Reading a minibinder's interface with Imm1

The starting design is a 65-residue minibinder that lays a helix across strands and loops of the immunity protein Imm1, from a Clostridiaceae bacterium. Every structure here is computed, and each mutation's effect is inferred from a prediction of the interface, not measured.

Target: MKKMIFDHFGGTDTCSTPEEAEKVFSCTVNGVNSFWISDGQHPVLSILVKDELAYAILFPDEGSAGIQAYADEPPEGDSTVFYINTPAEEIAICNEYVIPKPVAKQIMLEFMETQSLPDFLEWEEL

Starting design: MEKYTETVDGIEYTVYEFKDGTAVYVDVDEPSLFTAFYSDGEIEEFENATSRDLGFLIVYIEAHQ

Predicted complex (target, then binder):
């Protein structure tokens, strides 16, 4: 498995196994986190986590606005507040892109293996 | 949101246009430079910006439509 860098609210970790990645992915600050996952270059996978909800967007290169995951079963309501640069910096995400945290974990694990978008869900390019 | 290309004074832009009239113009040749023209008339210019900055700006604007 390829060595991957996880930048998040708890610091920077390097993960080389699924077990290491799952341990880091479980880290939160009061239920929230913001993960930036790469091998030091593009593609970069961004996952925002709030409790049991998440948002995933992939940046294939520095000129891309990103490719975001669609929710199969979005939460009720219009949007969910996540946190991006700090645990206090809010960003609202439209619920049609808000996925369960376990789905985001599977995206992370497949990205670590393939460095590409998993086929098991739909993606939208910005 | 609509995404299209526009040429202004010989400069090509990717334009993200939102339902409320807000638009984000991205220089095709220099994607680290973009400008948001908000529906209330406010203008926000970004320099040395990343794809992350652009993506989350678009996501932010969509969520506030």
């Amino acid at each position: 498995m390829k060595k991957m860098i996880f930048d998040h609210f708890g610091g920077t970790d390097t993960c080389s196994t699924p077990e290491e990645a799952e341990k880091v992915f479980s880290c939160t600050v009061n239920g929230v986190n913001s993960f930036w996952i790469s091998d030091g270059q593009h593609p970069v996978l961004s996952i925002l986590v709030k409790d049991e909800l998440a948002y995933a967007i992939l940046f294939p290169d520095e000129g891309s606005a990103g490719i975001q995951a669609y929710a199969d079963e979005p939460p009720e309501g219009d949007s969910t507040v996540f946190y991006i640069n700090t645990p206090a910096e809010e960003i609202a995400i439209c619920n049609e892109y808000v996925i369960p945290k376990p789905v985001a974990k599977q995206i992370m694990l497949e990205f670590m293996e393939t460095q590409s978008l998993p086929d098991f869900l739909e993606w939208e390019e910005l | 949101m609509e995404k299209y290309t526009e040429t202004v004074d010989g400069i090509e832009y990717t334009v993200y246009e939102f339902k409320d009239g807000t638009a984000v113009y991205v220089d095709v040749d220099e994607p680290s430079l973009f400008t948001a023209f908000y529906s209330d008339g406010e203008i926000e210019e970004f320099e040395n910006a990343t794809s992350r900055d652009l993506g989350f700006l678009i996501v932010y604007i969509e969520a506030h439509q």

On the binder's helix, F56 sits among target W36, L48, Y55, I57, F59, I84 and I91, with S51, R52, L54 and A63 making contacts around it. Binder K3 and Y16, on neighbouring strands, meet L126 at the end of the target chain. This design is the current lead until a step improves on it.

Q: What does E62->P/A63->G do? In the binder's helix, E62 grazes target C94 and A63 rests on target A92.

A: It brings a large predicted loss, with no reliable placement of the binder. Proline and glycine both tend to destabilize helices, so either could be responsible.

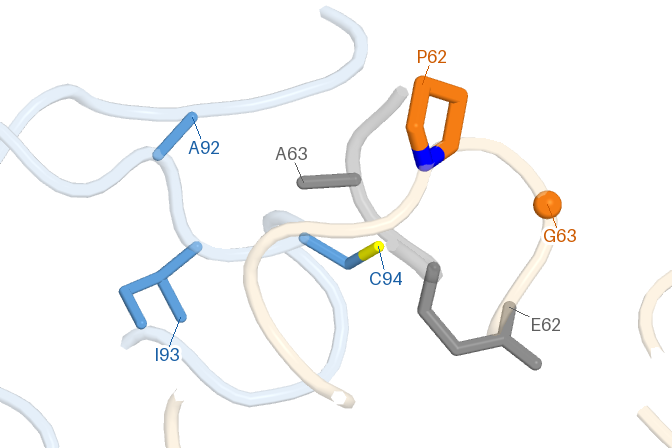
E62->P/A63->G overlaid on the earlier pose near target A92, I93 and C94, with old side chains gray, new ones orange and target residues blue. Only one of the repeated predictions is pictured each time, with dashes for its possible hydrogen bonds; the description keeps to bonds found in a majority of the models.

Q: Binder K3 lies against target L126 and hydrogen-bonds to its backbone. What happens with K3->D?

A: The predicted loss is large, and the pose becomes uncertain. Aspartate is probably too short to replace lysine, and its charge may be repelled by the target's terminal carboxylate.

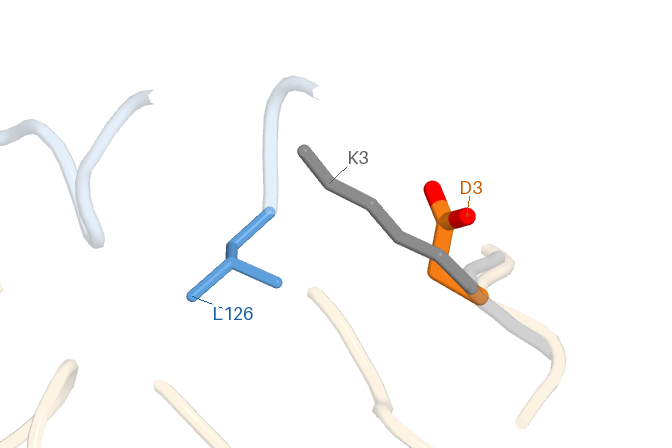
K3->D overlaid on the earlier pose beside target L126.

Q: How does Y16->M/F56->H fare? Binder Y16 touches target L126, and F56 fills the hydrophobic pocket around target I57 and F59.

A: A large predicted loss follows, leaving no dependable pose. Burying a smaller, polar histidine is a plausible cost, though the methionine may contribute.

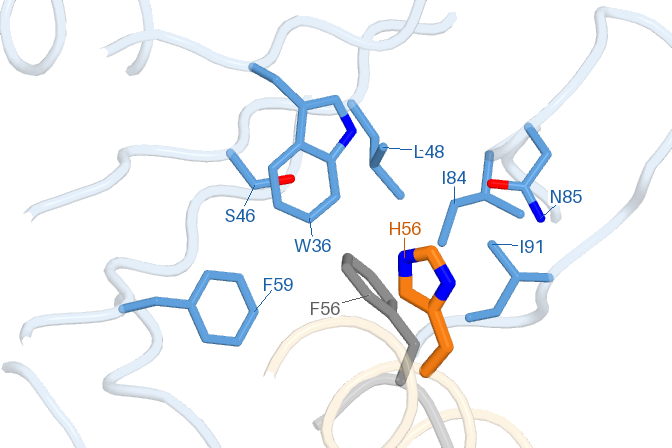
F56->H overlaid on the earlier pose among target W36, L48, F59, I84 and I91.

Q: What about F56->Y, which adds a hydroxyl to the binder's ring in that pocket?

A: The prediction is essentially unchanged, so the current lead stays. Tyrosine keeps most of the packing, leaves target W36 and hydrogen-bonds to target S46, which may offset the cost of burying the hydroxyl.

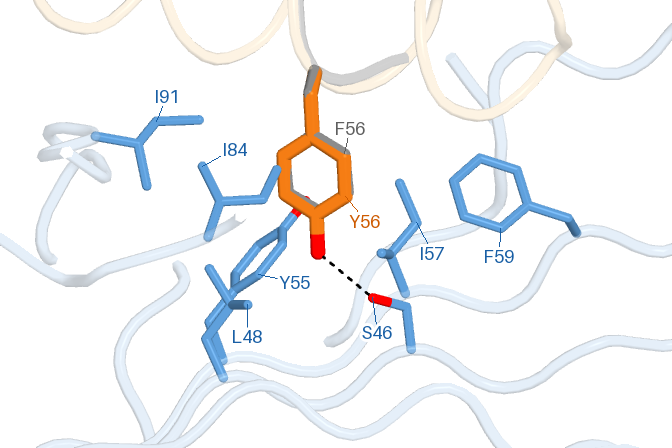
F56->Y with target S46, L48, Y55, I57, F59, I84 and I91.

Q: What does Y16->W do to the binder's strand contact with target L126?

A: There is no real predicted change, and the mutation is set aside. The broader ring reaches target A65 as well as L126. Binder R52 trades its hydrogen bond to target N85 for one to S34 and meets F59, while binder P31 leaves target G63. These shifts may cancel.

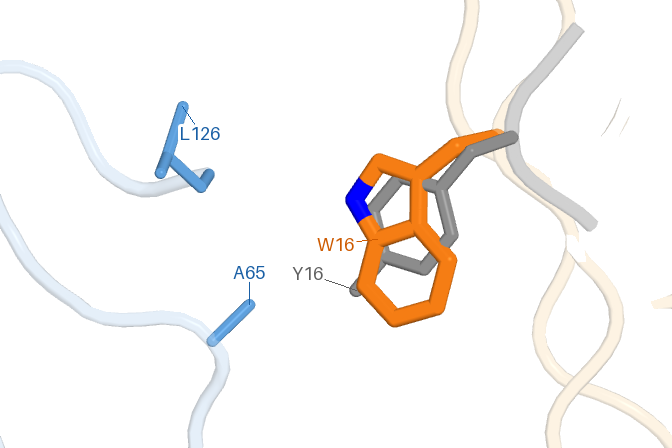
Y16->W beside target A65 and L126.

Q: Binder S51 sits against target loop residues E62 and S64. How is S51->V received?

A: With a large predicted loss and no trustworthy pose. A branched, nonpolar side chain may crowd this polar loop.

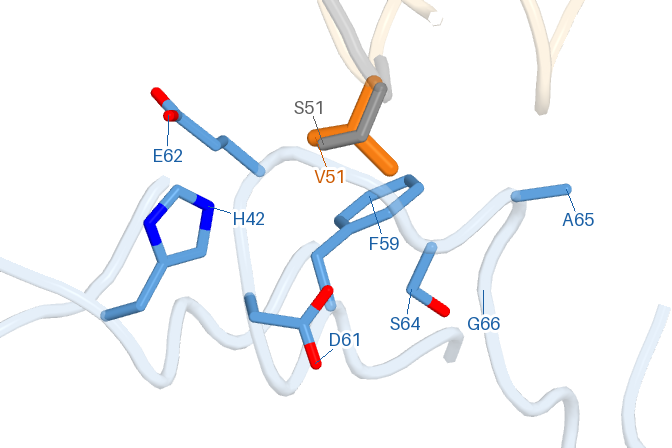
S51->V overlaid on the earlier pose near target D61, E62, S64 and A65.

Q: What comes of Y16->W/H64->K? Binder Y16 touches target L126, while H64, late in the helix, brushes target A92.

A: This is a predicted gain, and both mutations enter the current lead. W16 again spans target A65 and L126, K64 holds no lasting contact, and binder S51 slips off target S64. Since tryptophan alone makes no difference, lysine or the pairing seems to matter, but the contacts do not show why.

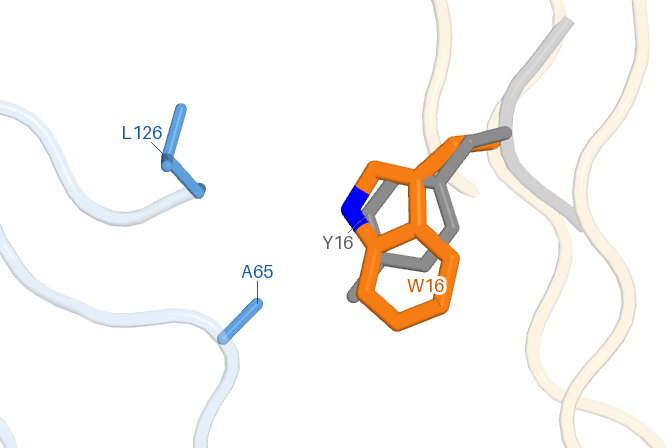
Y16->W, from the paired mutation, beside target A65 and L126.

Q: In the binder's helix, I58 rests on target L126 and Y60 skims target I91. What does I58->L/Y60->A give?

A: It gives a predicted gain, and both are kept. L58 only brushes target A65 and L126, while A60 settles against target I91. Leucine and alanine both favor helices, and less bulk may allow a closer approach, but their contributions cannot be separated.

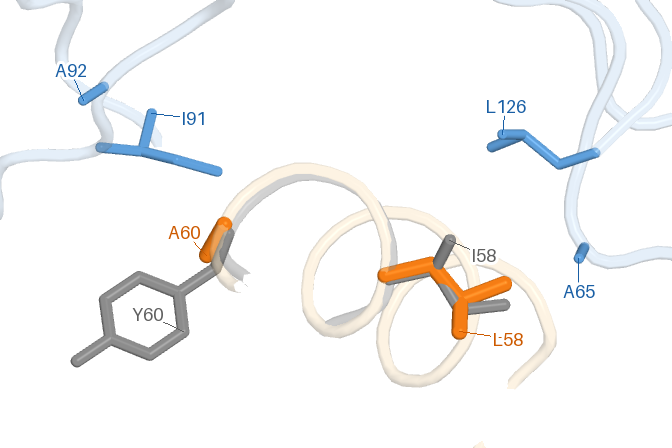
I58->L/Y60->A with target A65, I91, A92 and L126.

Q: How does L54->A/F56->K compare? Binder L54 covers target A65, and F56 occupies the pocket, now touching target S46 too.

A: The result is a large predicted loss, without a settled pose. A charge among hydrophobic residues is the likely problem, although trimming L54 could also cost packing.

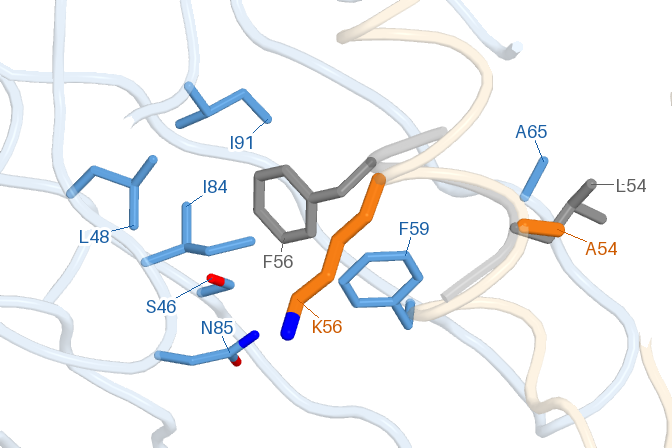
L54->A/F56->K overlaid on the earlier pose near target L48, F59, A65, I84 and I91.

Q: What happens when F56->M puts a flexible, nonpolar binder side chain in the same pocket?

A: A predicted loss results. Methionine touches target Y55, I57, I84 and I91 but misses S46, L48 and F59, and binder M1 and K3 stop packing against target L126. A flat ring apparently fills the space better.

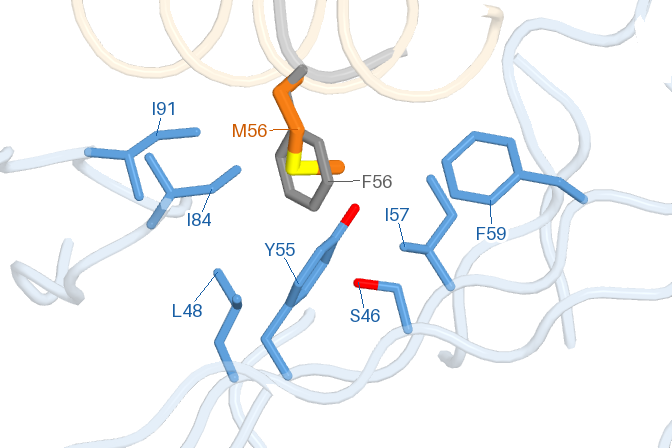
F56->M among target S46, L48, Y55, I57, F59, I84 and I91.

Q: Binder F56 lies near target S46 within the pocket. What does F56->Y do in the current lead?

A: Here it yields a predicted gain and is carried forward. Y56 keeps the ring's contacts and hydrogen-bonds to target S46, while binder V59 and E62 gain contacts with target I93 and C94, respectively. The same mutation was neutral earlier, so the intervening changes may seat the helix to suit it.

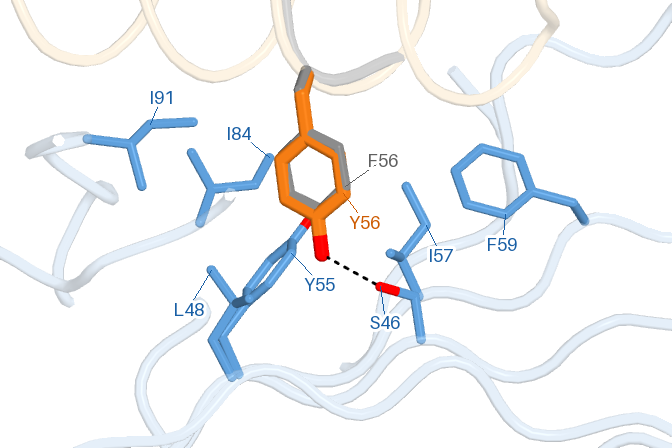
F56->Y among target S46, L48, Y55, I57, F59, I84 and I91.

Q: What about K3->F/S51->P? Binder K3 hydrogen-bonds to target L126, and S51 touches target E62, with a hydrogen bond involving the backbone.

A: The predicted loss is large, and no convincing pose emerges. Phenylalanine lacks lysine's amine and proline lacks a backbone NH, so either may remove a useful bond.

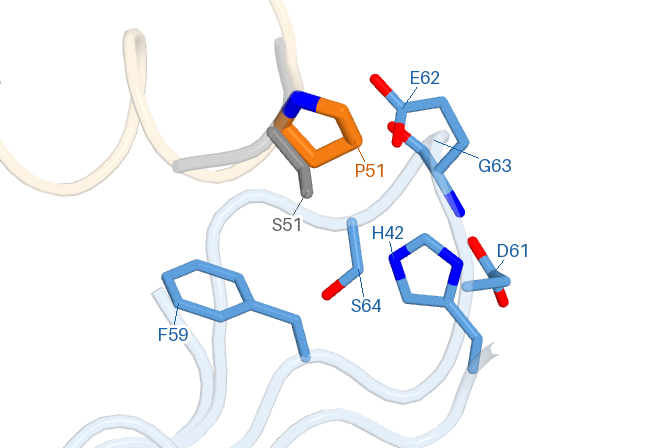
S51->P overlaid on the earlier pose near target D61, E62, G63 and S64.

Q: Binder R52 lies against target W36 and F59, while L57 has no persistent target contact. What follows from R52->E/L57->F?

A: The pair makes a predicted gain and joins the current lead. E52 keeps that packing and adds a hydrogen bond to target H42, while F57 stays off the target. Binder Y56 gains target W36, V59 moves from target I93 to Y55, and W16 leaves target A65. The new bond is a plausible cause, though F57 could help within the binder.

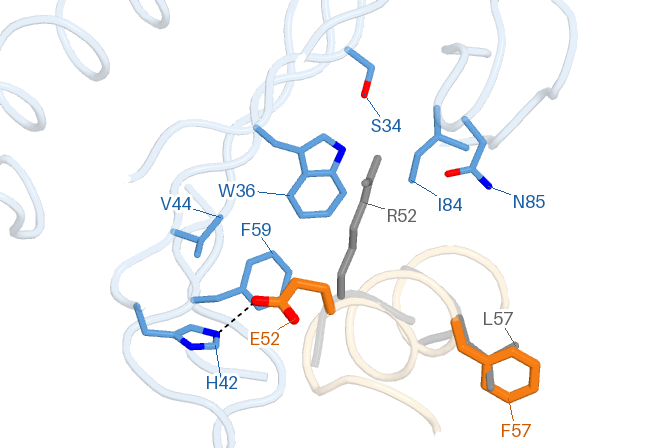
R52->E/L57->F with target W36, H42, V44 and F59.

Q: What does Y56->K/A63->L do? Binder Y56 fills the pocket and bonds to target S46, while A63 nestles against target A92 and I93.

A: It causes a large predicted loss, and the binder's position is unresolved. Lysine again puts charge in a nonpolar site, and leucine may crowd the helix end; neither is tested alone.

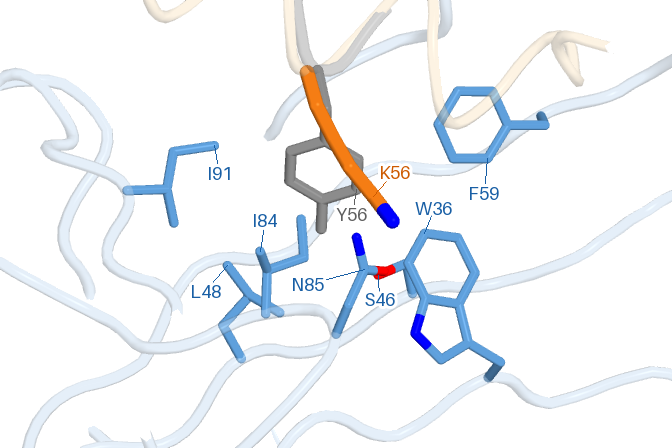
Y56->K near target W36, S46, L48, F59, I84 and I91.

Q: Binder E52 touches target W36 and F59 and bonds to H42. How does E52->D fare?

A: It comes out as a predicted loss. Aspartate keeps the packing and the charge but drops the hydrogen bond, suggesting that reaching target H42 takes glutamate's extra carbon.

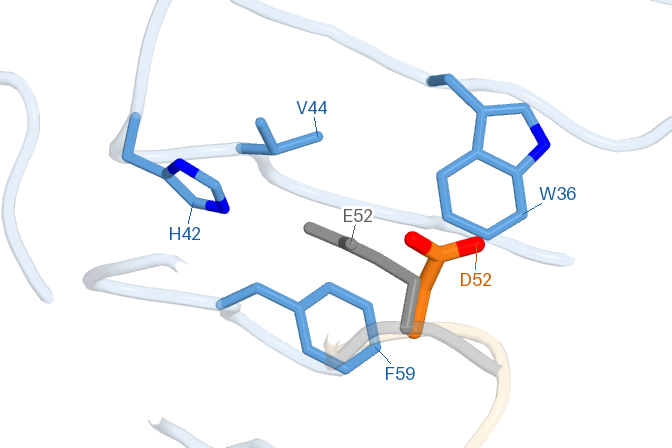
E52->D beside target W36, H42, V44 and F59.

Q: What is the effect of Y56->N, replacing the binder's pocket ring and its bond to target S46?

A: A large loss is predicted. Asparagine touches only target I84, and binder A60 leaves target I91, although binder S51 gains a bond to the backbone of target E62. The small amide probably leaves the pocket underfilled.

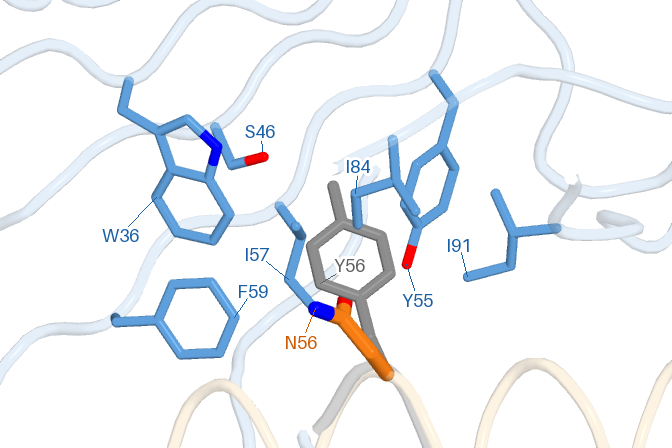
Y56->N among target W36, S46, Y55, I57, F59, I84 and I91.

Q: How does K3->V/A63->L turn out? Binder K3 bonds to target L126, and A63 meets target A92 and I93.

A: The outcome is a large predicted loss. V3 merely grazes target L126, while L63 touches target S79, A92 and C94. Binder V59, A60 and E62 lose their contacts with target Y55, I91 and C94. Leucine may be lifting the helix, but the missing lysine bond could matter as well.

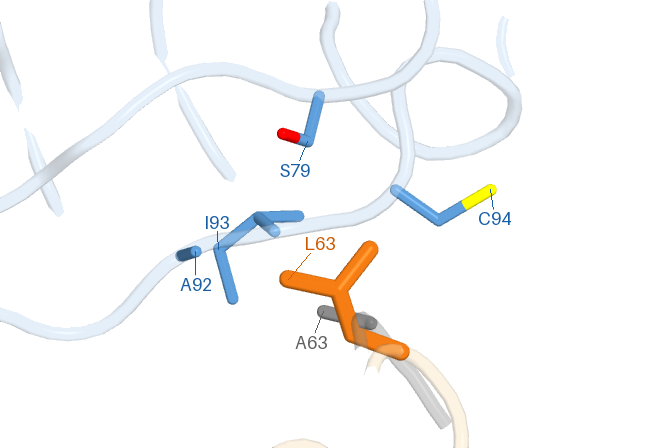
A63->L beside target S79, A92, I93 and C94.

The best design overall carries Y16->W/R52->E/F56->Y/L57->F/I58->L/Y60->A/H64->K. It shows a large predicted gain over the start, with a confidently modelled interface.

Final design: MEKYTETVDGIEYTVWEFKDGTAVYVDVDEPSLFTAFYSDGEIEEFENATSEDLGYFLVAIEAKQ

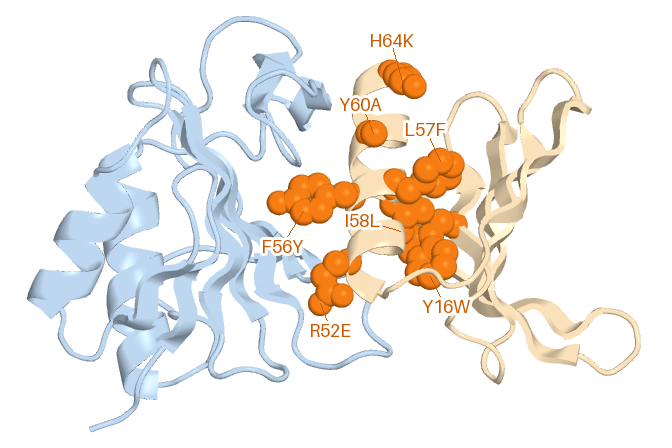
The whole final complex, with the target pale blue, the binder pale orange and side chains that differ from the start as orange spheres.

The predictions favor a large aromatic side chain at binder position 56, filling the target pocket lined by W36, L48, Y55, I57, F59, I84 and I91. Tyrosine adds a bond to target S46 and matches or beats phenylalanine, depending on its surroundings. Methionine does less well, and every variant with histidine, lysine or asparagine there shows a large predicted loss.

Around that anchor, they favor glutamate at binder position 52 to reach target H42, serine at 51 against the target's E62 loop, and lysine at 3 to bond with target L126, with an aromatic residue at 16 alongside. Alanines at binder positions 60 and 63 suit the close approach to target I91, A92 and I93, though that evidence comes from paired mutations. The changes to avoid are a shorter acid at 52, valine at 51, replacing the lysine at 3 and, less certainly, bulk at 63 or proline and glycine in the helix.